Ranking minibinder variants against an ArsR family regulator

The surface our binder covers is a long, mostly helical stretch of the target, where leucines, alanines and aromatic side chains are interspersed with charged residues. That target is a DNA-binding transcriptional regulator of the ArsR family, from Euryarchaeota.

Here is the target's sequence: MVERPRNDPDLDAIFGALAHPTRRELIEQLAGGPESVGELAEPHDMSLAAVSKHLQVLEDAGLIEVEKDGRVRRCHLEAAPLSDAFGWLTQYRVFWEDRFDALADHLEDDQNDRSRDD

And here is our starting design, a minibinder of 73 residues: SAAARRRKRAIVLAAKDNLRRLFERLERIVEEMKRVEGRDDRRFRQLWVELVRTLQANVDGLAELGRRLAAVR

A model of the two together, with the target as the first chain:
């Protein structure tokens, strides 16, 4: 039975997984369709083990799904975690818009205060 | 200086506009992904890549804002 995340770590895992350029390249490869771990490793100057570690990070974040067919593992893009990440991005956008508004107001208010003081 | 403050304020407001447009694009991408999920796998994967590229552009834009503000005395 899978435990529920304690501090919404799915969002942290999603953004952490996407922060690395190799993992973004692996995602771009999977846009062309499902691929085996071996196929994903071919264009990278990395060991198969190193690529597998990147894929594990993506799988742990829920960004890919791995299906086993005997000894072959095929990776697929998975959308559901991005829907959760988009909710977080919406909150992040509002946060930054509020910060930008406050900064802009501060820059205007300081100028106005100086004019009144004169 | 008051001129420097006005320049900084203009940069901040432009960055806010750019951030808003990027997130509007992100919202449209996610809505289309939801619409095509399970129905058009190729379109879904293309939208996935577009989402990642748009997120990277957002990160790049915030870094550039920091450089532009630092360049205003």
């Amino acid at each position: 039975m899978v435990e529920r995340p304690r501090n919404d770590p799915d969002l942290d895992a999603i953004f952490g997984a996407l922060a690395h350029p190799t993992r973004r390249e692996l995602i771009e490869q999977l846009a062309g369709g499902p691929e085996s771990v071996g196929e994903l490793a071919e264009p990278h100057d990395m060991s198969l083990a190193a690529v597998s570690k990147h894929l594990q990070v993506l799988e742990d974040a829920g960004l890919i799904e791995v299906e086993k067919d005997g000894r072959v593992r095929r990776c697929h893009l998975e959308a559901a975690p991005l829907s959760d990440a988009f909710g977080w991005l919406t909150q992040y956008r509002v946060f930054w818009e509020d910060r930008f508004d406050a900064l802009a107001d501060h820059l205007e208010d300081d100028q106005n205060d100086r004019s009144r003081d004169d | 200086s008051a001129a420097a403050r006005r320049r900084k304020r203009a940069i901040v407001l432009a960055a806010k506009d750019n951030l808003r447009r990027l997130f509007e694009r992100l919202e449209r991408i996610v809505e289309e992904m939801k619409r095509v999920e399970g129905r058009d796998d190729r379109r879904f994967r293309q939208l996935w890549v577009e989402l990642v590229r748009t997120l990277q552009a957002n990160v790049d834009g915030l870094a550039e804002l920091g450089r532009r503000l630092a360049a205003v005395r």

Every structure and outcome we will discuss is a computed prediction, and none has been tested at the bench.

The binder meets the target with two helices. The first runs past the target's Leu107, Phe100 and Phe86, with salt bridges along the way. The second reaches the target's Ile27, Leu77 and Leu82, then heads back toward Phe100. Each step mutates the current lead, meaning the best design so far, and is judged against it.

We begin with arginine 6 to tyrosine and tryptophan 48 to lysine on the binder: predicted binding is down against the current lead. Arg6 has no lasting contact with the target. Trp48, on the second helix, rests against the target's Ile27, Leu63, Leu77 and Leu82 and hydrogen bonds to the backbone of Glu78. A charged lysine may be unwelcome among those oily side chains, but the mutant cannot be placed reliably on the target, and we cannot separate the two mutations. We keep neither.

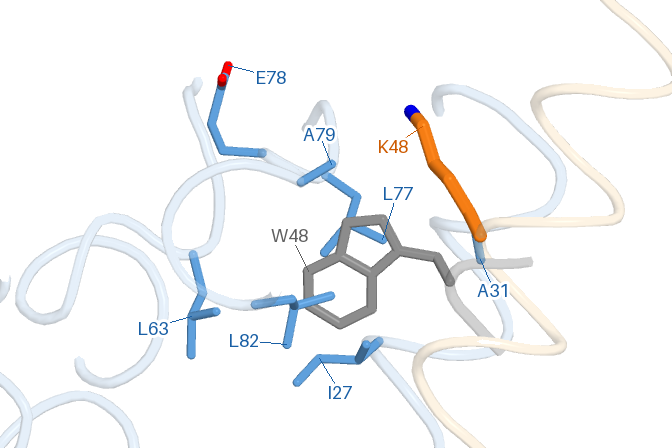
Tryptophan 48 to lysine, with the old side chain in gray, the new one in orange, and target residues including Ile27, Leu77 and Leu82 in blue. Only one of the repeated predictions is pictured each time, with dashes for its possible hydrogen bonds; the description keeps to bonds found in a majority of the models.

If we introduce glutamate 27 to aspartate and valine 30 to alanine, what we see is looser predicted binding. In the lead, both of these first-helix residues touch the target's Phe86, and Glu27 forms a salt bridge with its Arg93. Both replacements are shorter, so they may fall short of those partners, although the mutant complex is too uncertain to show it. The lead stays.

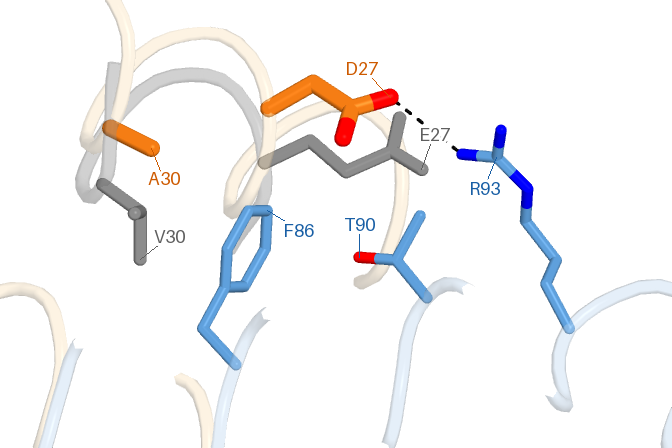
Glutamate 27 to aspartate and valine 30 to alanine, beside the target's Phe86, Thr90 and Arg93.

Computed affinity following tryptophan 48 to leucine and leucine 55 to glutamine turns out lower. Leucine cannot make the side-chain hydrogen bond that Trp48 offers, and glutamine puts a polar amide where the binder's Leu55 meets the target's Leu89. Either could be costly, and we have no dependable structure to help us decide. Both are dropped.

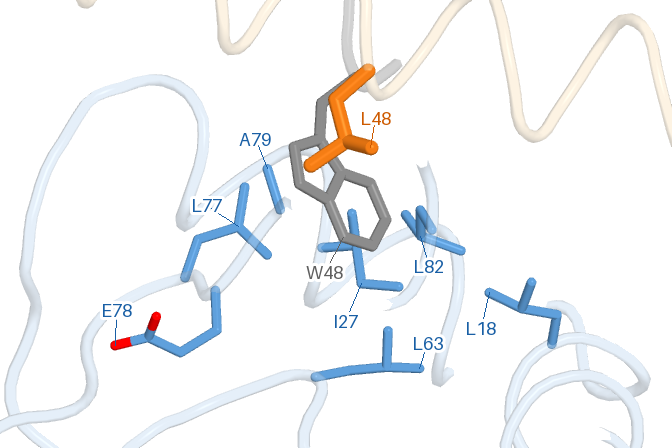
Tryptophan 48 to leucine, among the target's Ile27, Leu63, Leu77 and Leu82.

With glutamate 37 to tryptophan and arginine 53 to asparagine, the modelled complex seems more loosely bound. Glu37 sits in the binder's loop without a regular partner, whereas Arg53, on the second helix, pairs with the target's Glu28. Losing that salt bridge is a plausible cost, but the mutations come together and the resulting arrangement is unclear. We leave them behind.

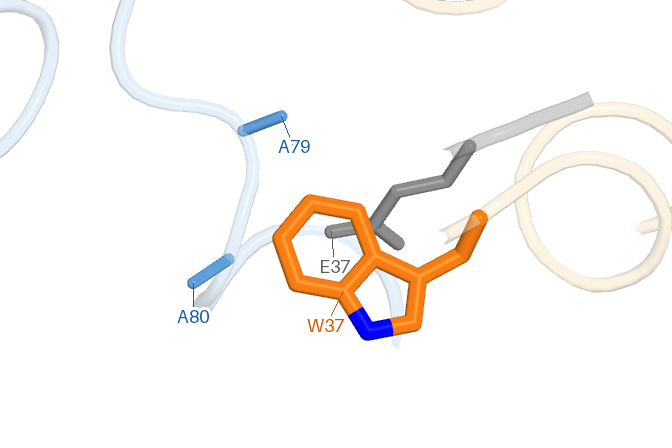
Glutamate 37 to tryptophan, with the target's Ala79 and Ala80.

Phenylalanine 44 to alanine with leucine 55 to asparagine probably leaves the binder holding the target less tightly, going by the prediction. In the lead, these second-helix residues cover the target's Ala79 and Leu89, respectively. No trustworthy placement emerges for the mutant, so we can only infer that giving up this much hydrophobic surface hurts. The starting design remains our lead.

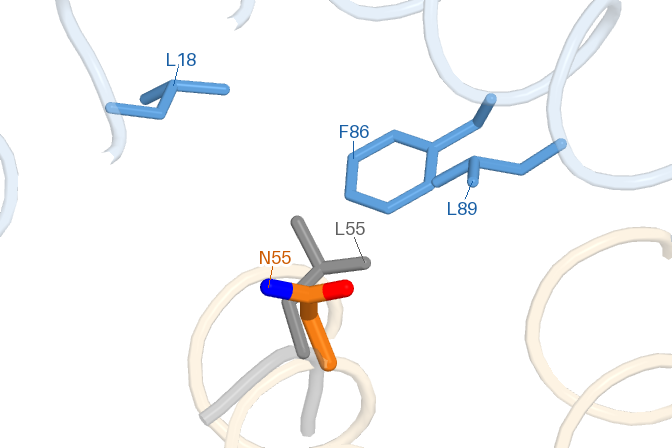
Leucine 55 to asparagine, near the target's Leu18, Phe86 and Leu89.

Once arginine 20 to glutamate is introduced, the design becomes a weaker binder in the prediction. Arg20, on the first helix, only grazes the target's Arg93 and Glu97. Charges act at a distance, though, and a glutamate here may be repelled by Glu97. That is tentative, since Arg93 could attract it and the mutant's position on the target is unresolved. We keep the arginine.

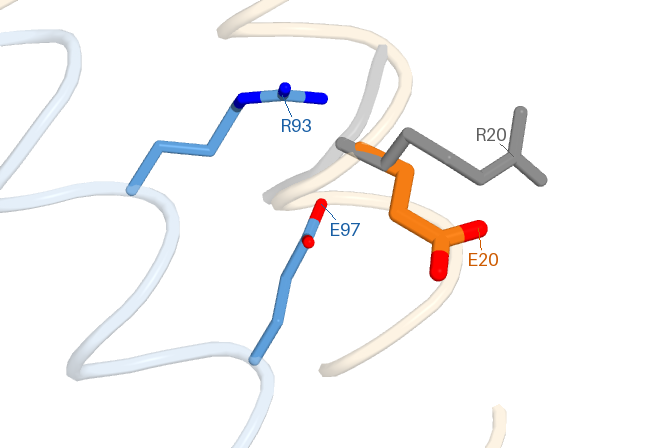
Arginine 20 to glutamate, with the target's Arg93 and Glu97.

Now valine 30 to tryptophan on the binder: predicted binding is about flat against the current lead. The large ring keeps valine's contact with the target's Phe86 and also reaches Ser83. There seems to be room here, but filling it with tryptophan brings no clear reward, so valine stays.

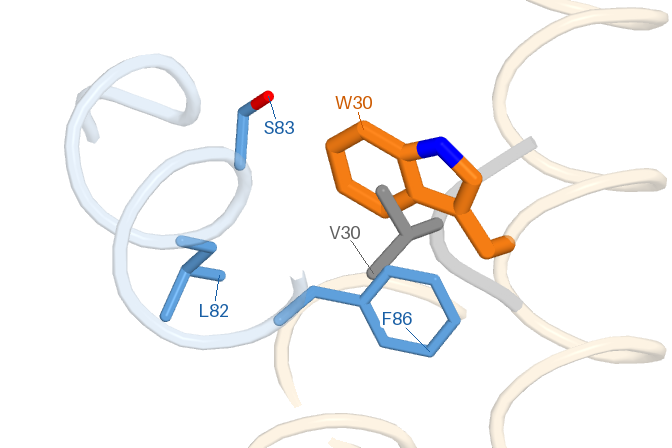
Valine 30 to tryptophan, beside the target's Leu82, Ser83 and Phe86.

If we introduce tryptophan 48 to tyrosine, what we see is roughly steady predicted binding. Tyrosine still lies against the target's Ile27, Leu77 and Leu82, keeps the hydrogen bond to the Glu78 backbone, and adds one to the backbone of Leu63. One aromatic hydrogen-bond donor apparently stands in for another. The lead does not change.

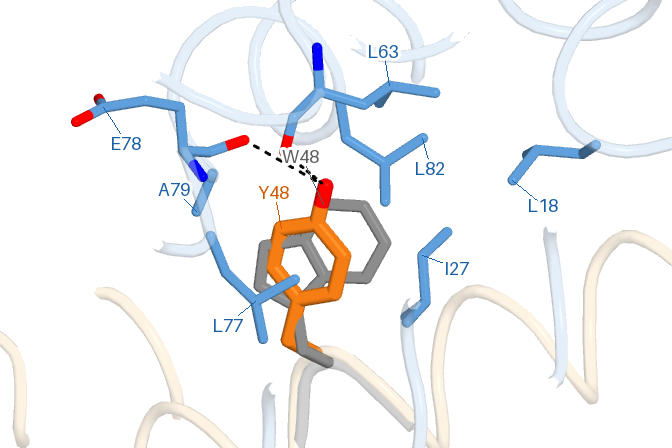
Tryptophan 48 to tyrosine, among the target's Ile27, Leu63, Leu77, Glu78 and Leu82.

Computed affinity following alanine 15 to methionine and lysine 34 to leucine turns out essentially unchanged. Both first-helix positions start at the fringe of the interface. Met15 now leans on the target's Phe100, and Leu34 on its Ala79 and Ser83. Meanwhile the binder's Trp48 loses its hydrogen bond and its Leu65 leaves Phe100, so gains and losses may cancel. Neither mutation is kept.

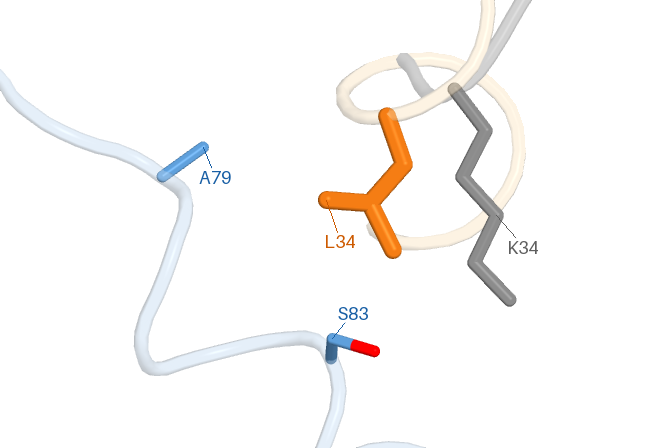
Lysine 34 to leucine, with the target's Ala79 and Ser83.

With tryptophan 48 to glycine and leucine 65 to phenylalanine, the modelled complex seems far more tightly bound. Glycine gives up tryptophan's packing and hydrogen bond, and merely brushes the target's Ala79 and Leu82. Phe65, late in the second helix, meets the target's Phe100 as leucine did, now ring against ring. Elsewhere the binder's Phe23 and Glu27 pick up the target's Thr90 and its Val30 reaches Gly87, while its Arg45 lets go of the target's Ala31.

Perhaps removing the bulky ring lets the helices settle differently, or perhaps the aromatic pairing matters most. These contacts do not readily explain so large a gain, and neither mutation is tried alone. Both go into the new lead.

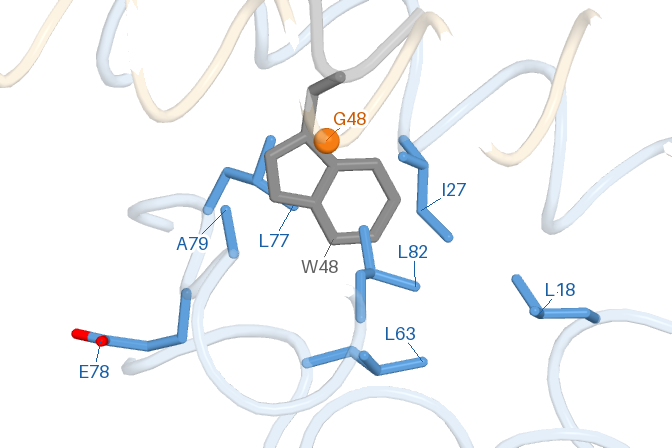
Tryptophan 48 to glycine, with the target's Ile27, Leu77, Ala79 and Leu82.

Probably, lysine 16 to arginine leaves the binder holding the target about as tightly, according to the prediction. This first-helix position keeps its salt bridge with the target's Asp101 and its contact with Phe100, though it no longer touches Glu97. Either long, positive side chain appears to serve, and we stay with lysine.

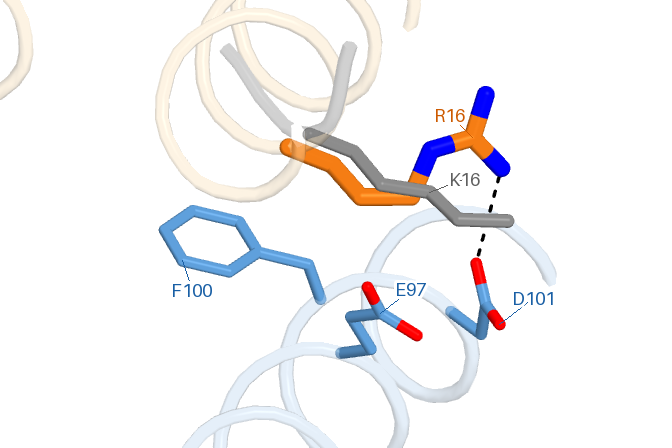
Lysine 16 to arginine, beside the target's Glu97, Phe100 and Asp101.

Once alanine 2 to arginine and lysine 16 to histidine are introduced, the design is predicted to become a weaker binder. Arg2 just skims the target's Gln111, where alanine had no consistent contact. His16, shorter than lysine and mostly neutral, trades the salt bridge with the target's Asp101 for a hydrogen bond, and the binder's Val12 comes away from Phe100. The lost charge is a reasonable suspect, although it is not tested alone. We discard both.

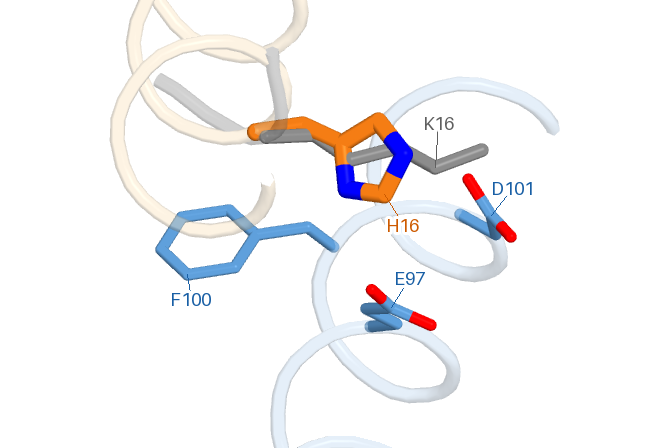
Lysine 16 to histidine, beside the target's Glu97, Phe100 and Asp101.

Next, valine 30 to leucine and leucine 55 to tyrosine on the binder: predicted binding is up against the current lead. Leu30 keeps the target's Phe86 and Gly87 and adds Ser83. Leu55 in this lead touches the target's Phe86, whereas Tyr55 spans Phe15, Phe86 and Leu89. A ring plausibly suits that aromatic, oily patch, but the credit belongs to the pair, and we carry both forward.

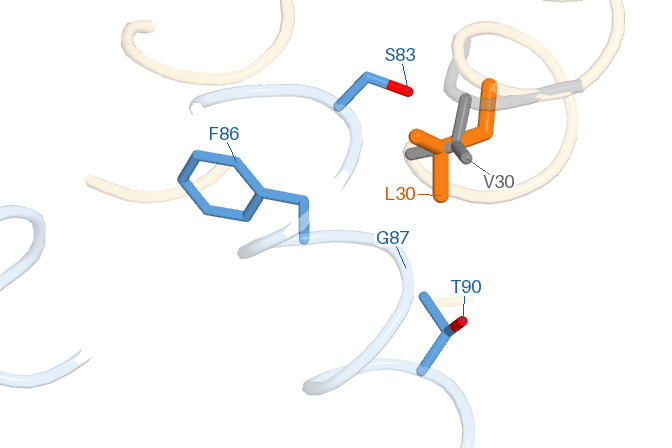
Valine 30 to leucine, with the target's Ser83, Phe86, Gly87 and Thr90.

If we introduce leucine 51 to alanine, what we see is tighter predicted binding. Leu51, on the second helix, contacts the target's Leu82 and Phe86. Alanine retains only Phe86, and the binder's neighbouring Val52 now reaches that ring too. A smaller side chain may let the helix sit more comfortably against it. Alanine joins the lead.

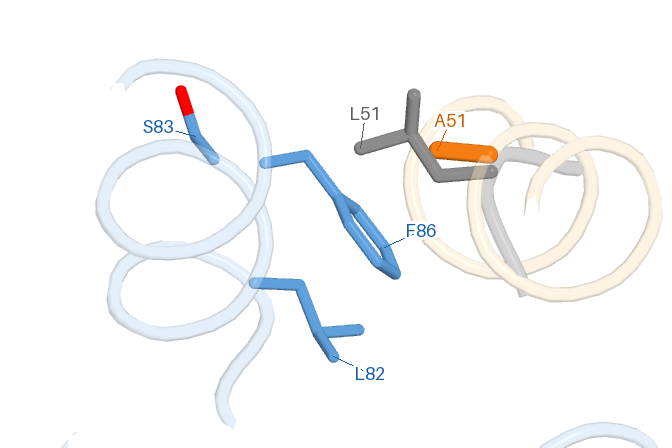
Leucine 51 to alanine, near the target's Leu82, Ser83 and Phe86.

Computed affinity following alanine 51 to glycine turns out about the same. Glycine hardly reaches the target's Phe86, while the binder's Tyr55 gains contact with the target's Leu18. This suggests that being small matters more here than the packing of alanine's methyl group. We keep alanine.

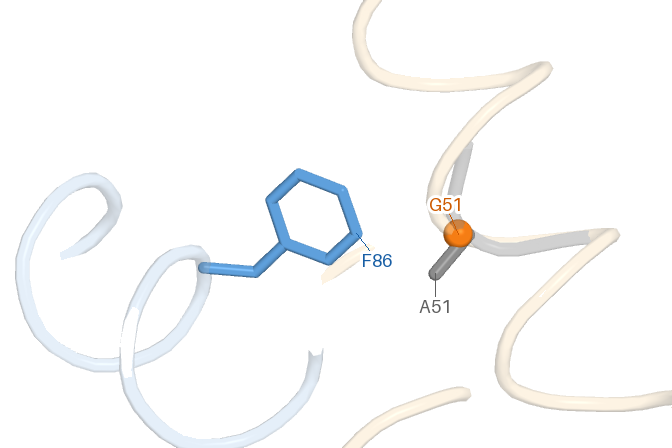
Alanine 51 to glycine, beside the target's Phe86.

With tyrosine 55 to arginine, the modelled complex seems more loosely bound. Arginine still lies along the target's Phe15 and Phe86 but loses Leu89. It also brings a charge into a hydrophobic patch, where shedding water is likely to be costly. Tyrosine stays.

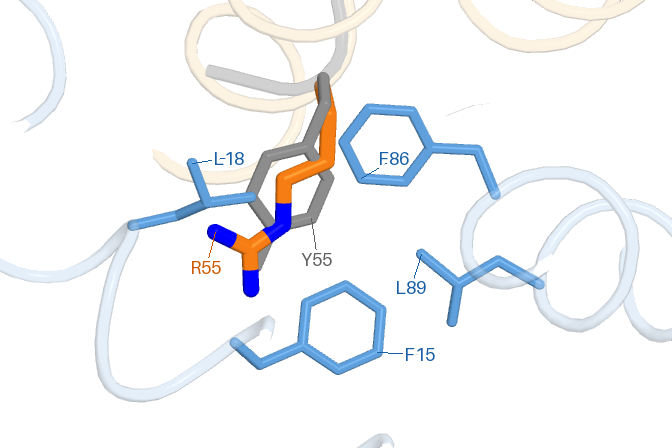
Tyrosine 55 to arginine, among the target's Phe15, Leu18, Phe86 and Leu89.

The best design of the series therefore carries valine 30 to leucine, tryptophan 48 to glycine, leucine 51 to alanine, leucine 55 to tyrosine and leucine 65 to phenylalanine. Its predicted binding is far better than that of the start, and its interface is modelled with confidence.

Here is its sequence: SAAARRRKRAIVLAAKDNLRRLFERLERILEEMKRVEGRDDRRFRQLGVEAVRTYQANVDGLAEFGRRLAAVR

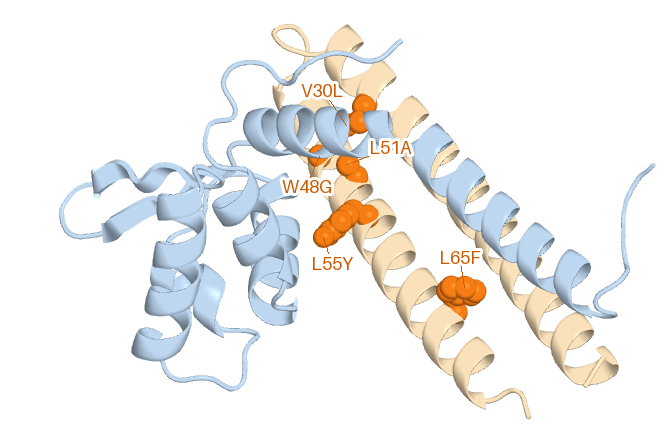
The whole final complex, with the target in pale blue, the binder in pale orange, and side chains that differ from the start as orange spheres.

So what does this target want? The predictions favor hydrophobic cover around its Phe86 and Phe100. The binder's Leu26, Leu30, Ala51, Val52 and Tyr55 surround the former, and its Val12, Ala15, Leu19, Leu62 and Phe65 the latter, with its Phe23 packed between the two patches. On the binder, they favor a small residue at 51 and aromatic rings at 55 and 65, bearing in mind that Tyr55 arrives together with Leu30, and Phe65 with Gly48.

Around that core, the predictions favor long, complementary charges: positive residues at binder positions 9, 16, 20 and 53 for the target's Glu108, Asp101, Glu97 and Glu28, and glutamate at binder position 27 for the target's Arg93. They argue against reversing the binder's charge at 20 or putting arginine at 55. Less directly, through paired mutations, they also discourage polar amides at 55 and giving up the salt bridges at 16 and 53. And they give little reason to add bulk for its own sake, since a larger side chain can touch more of this target without improving predicted binding.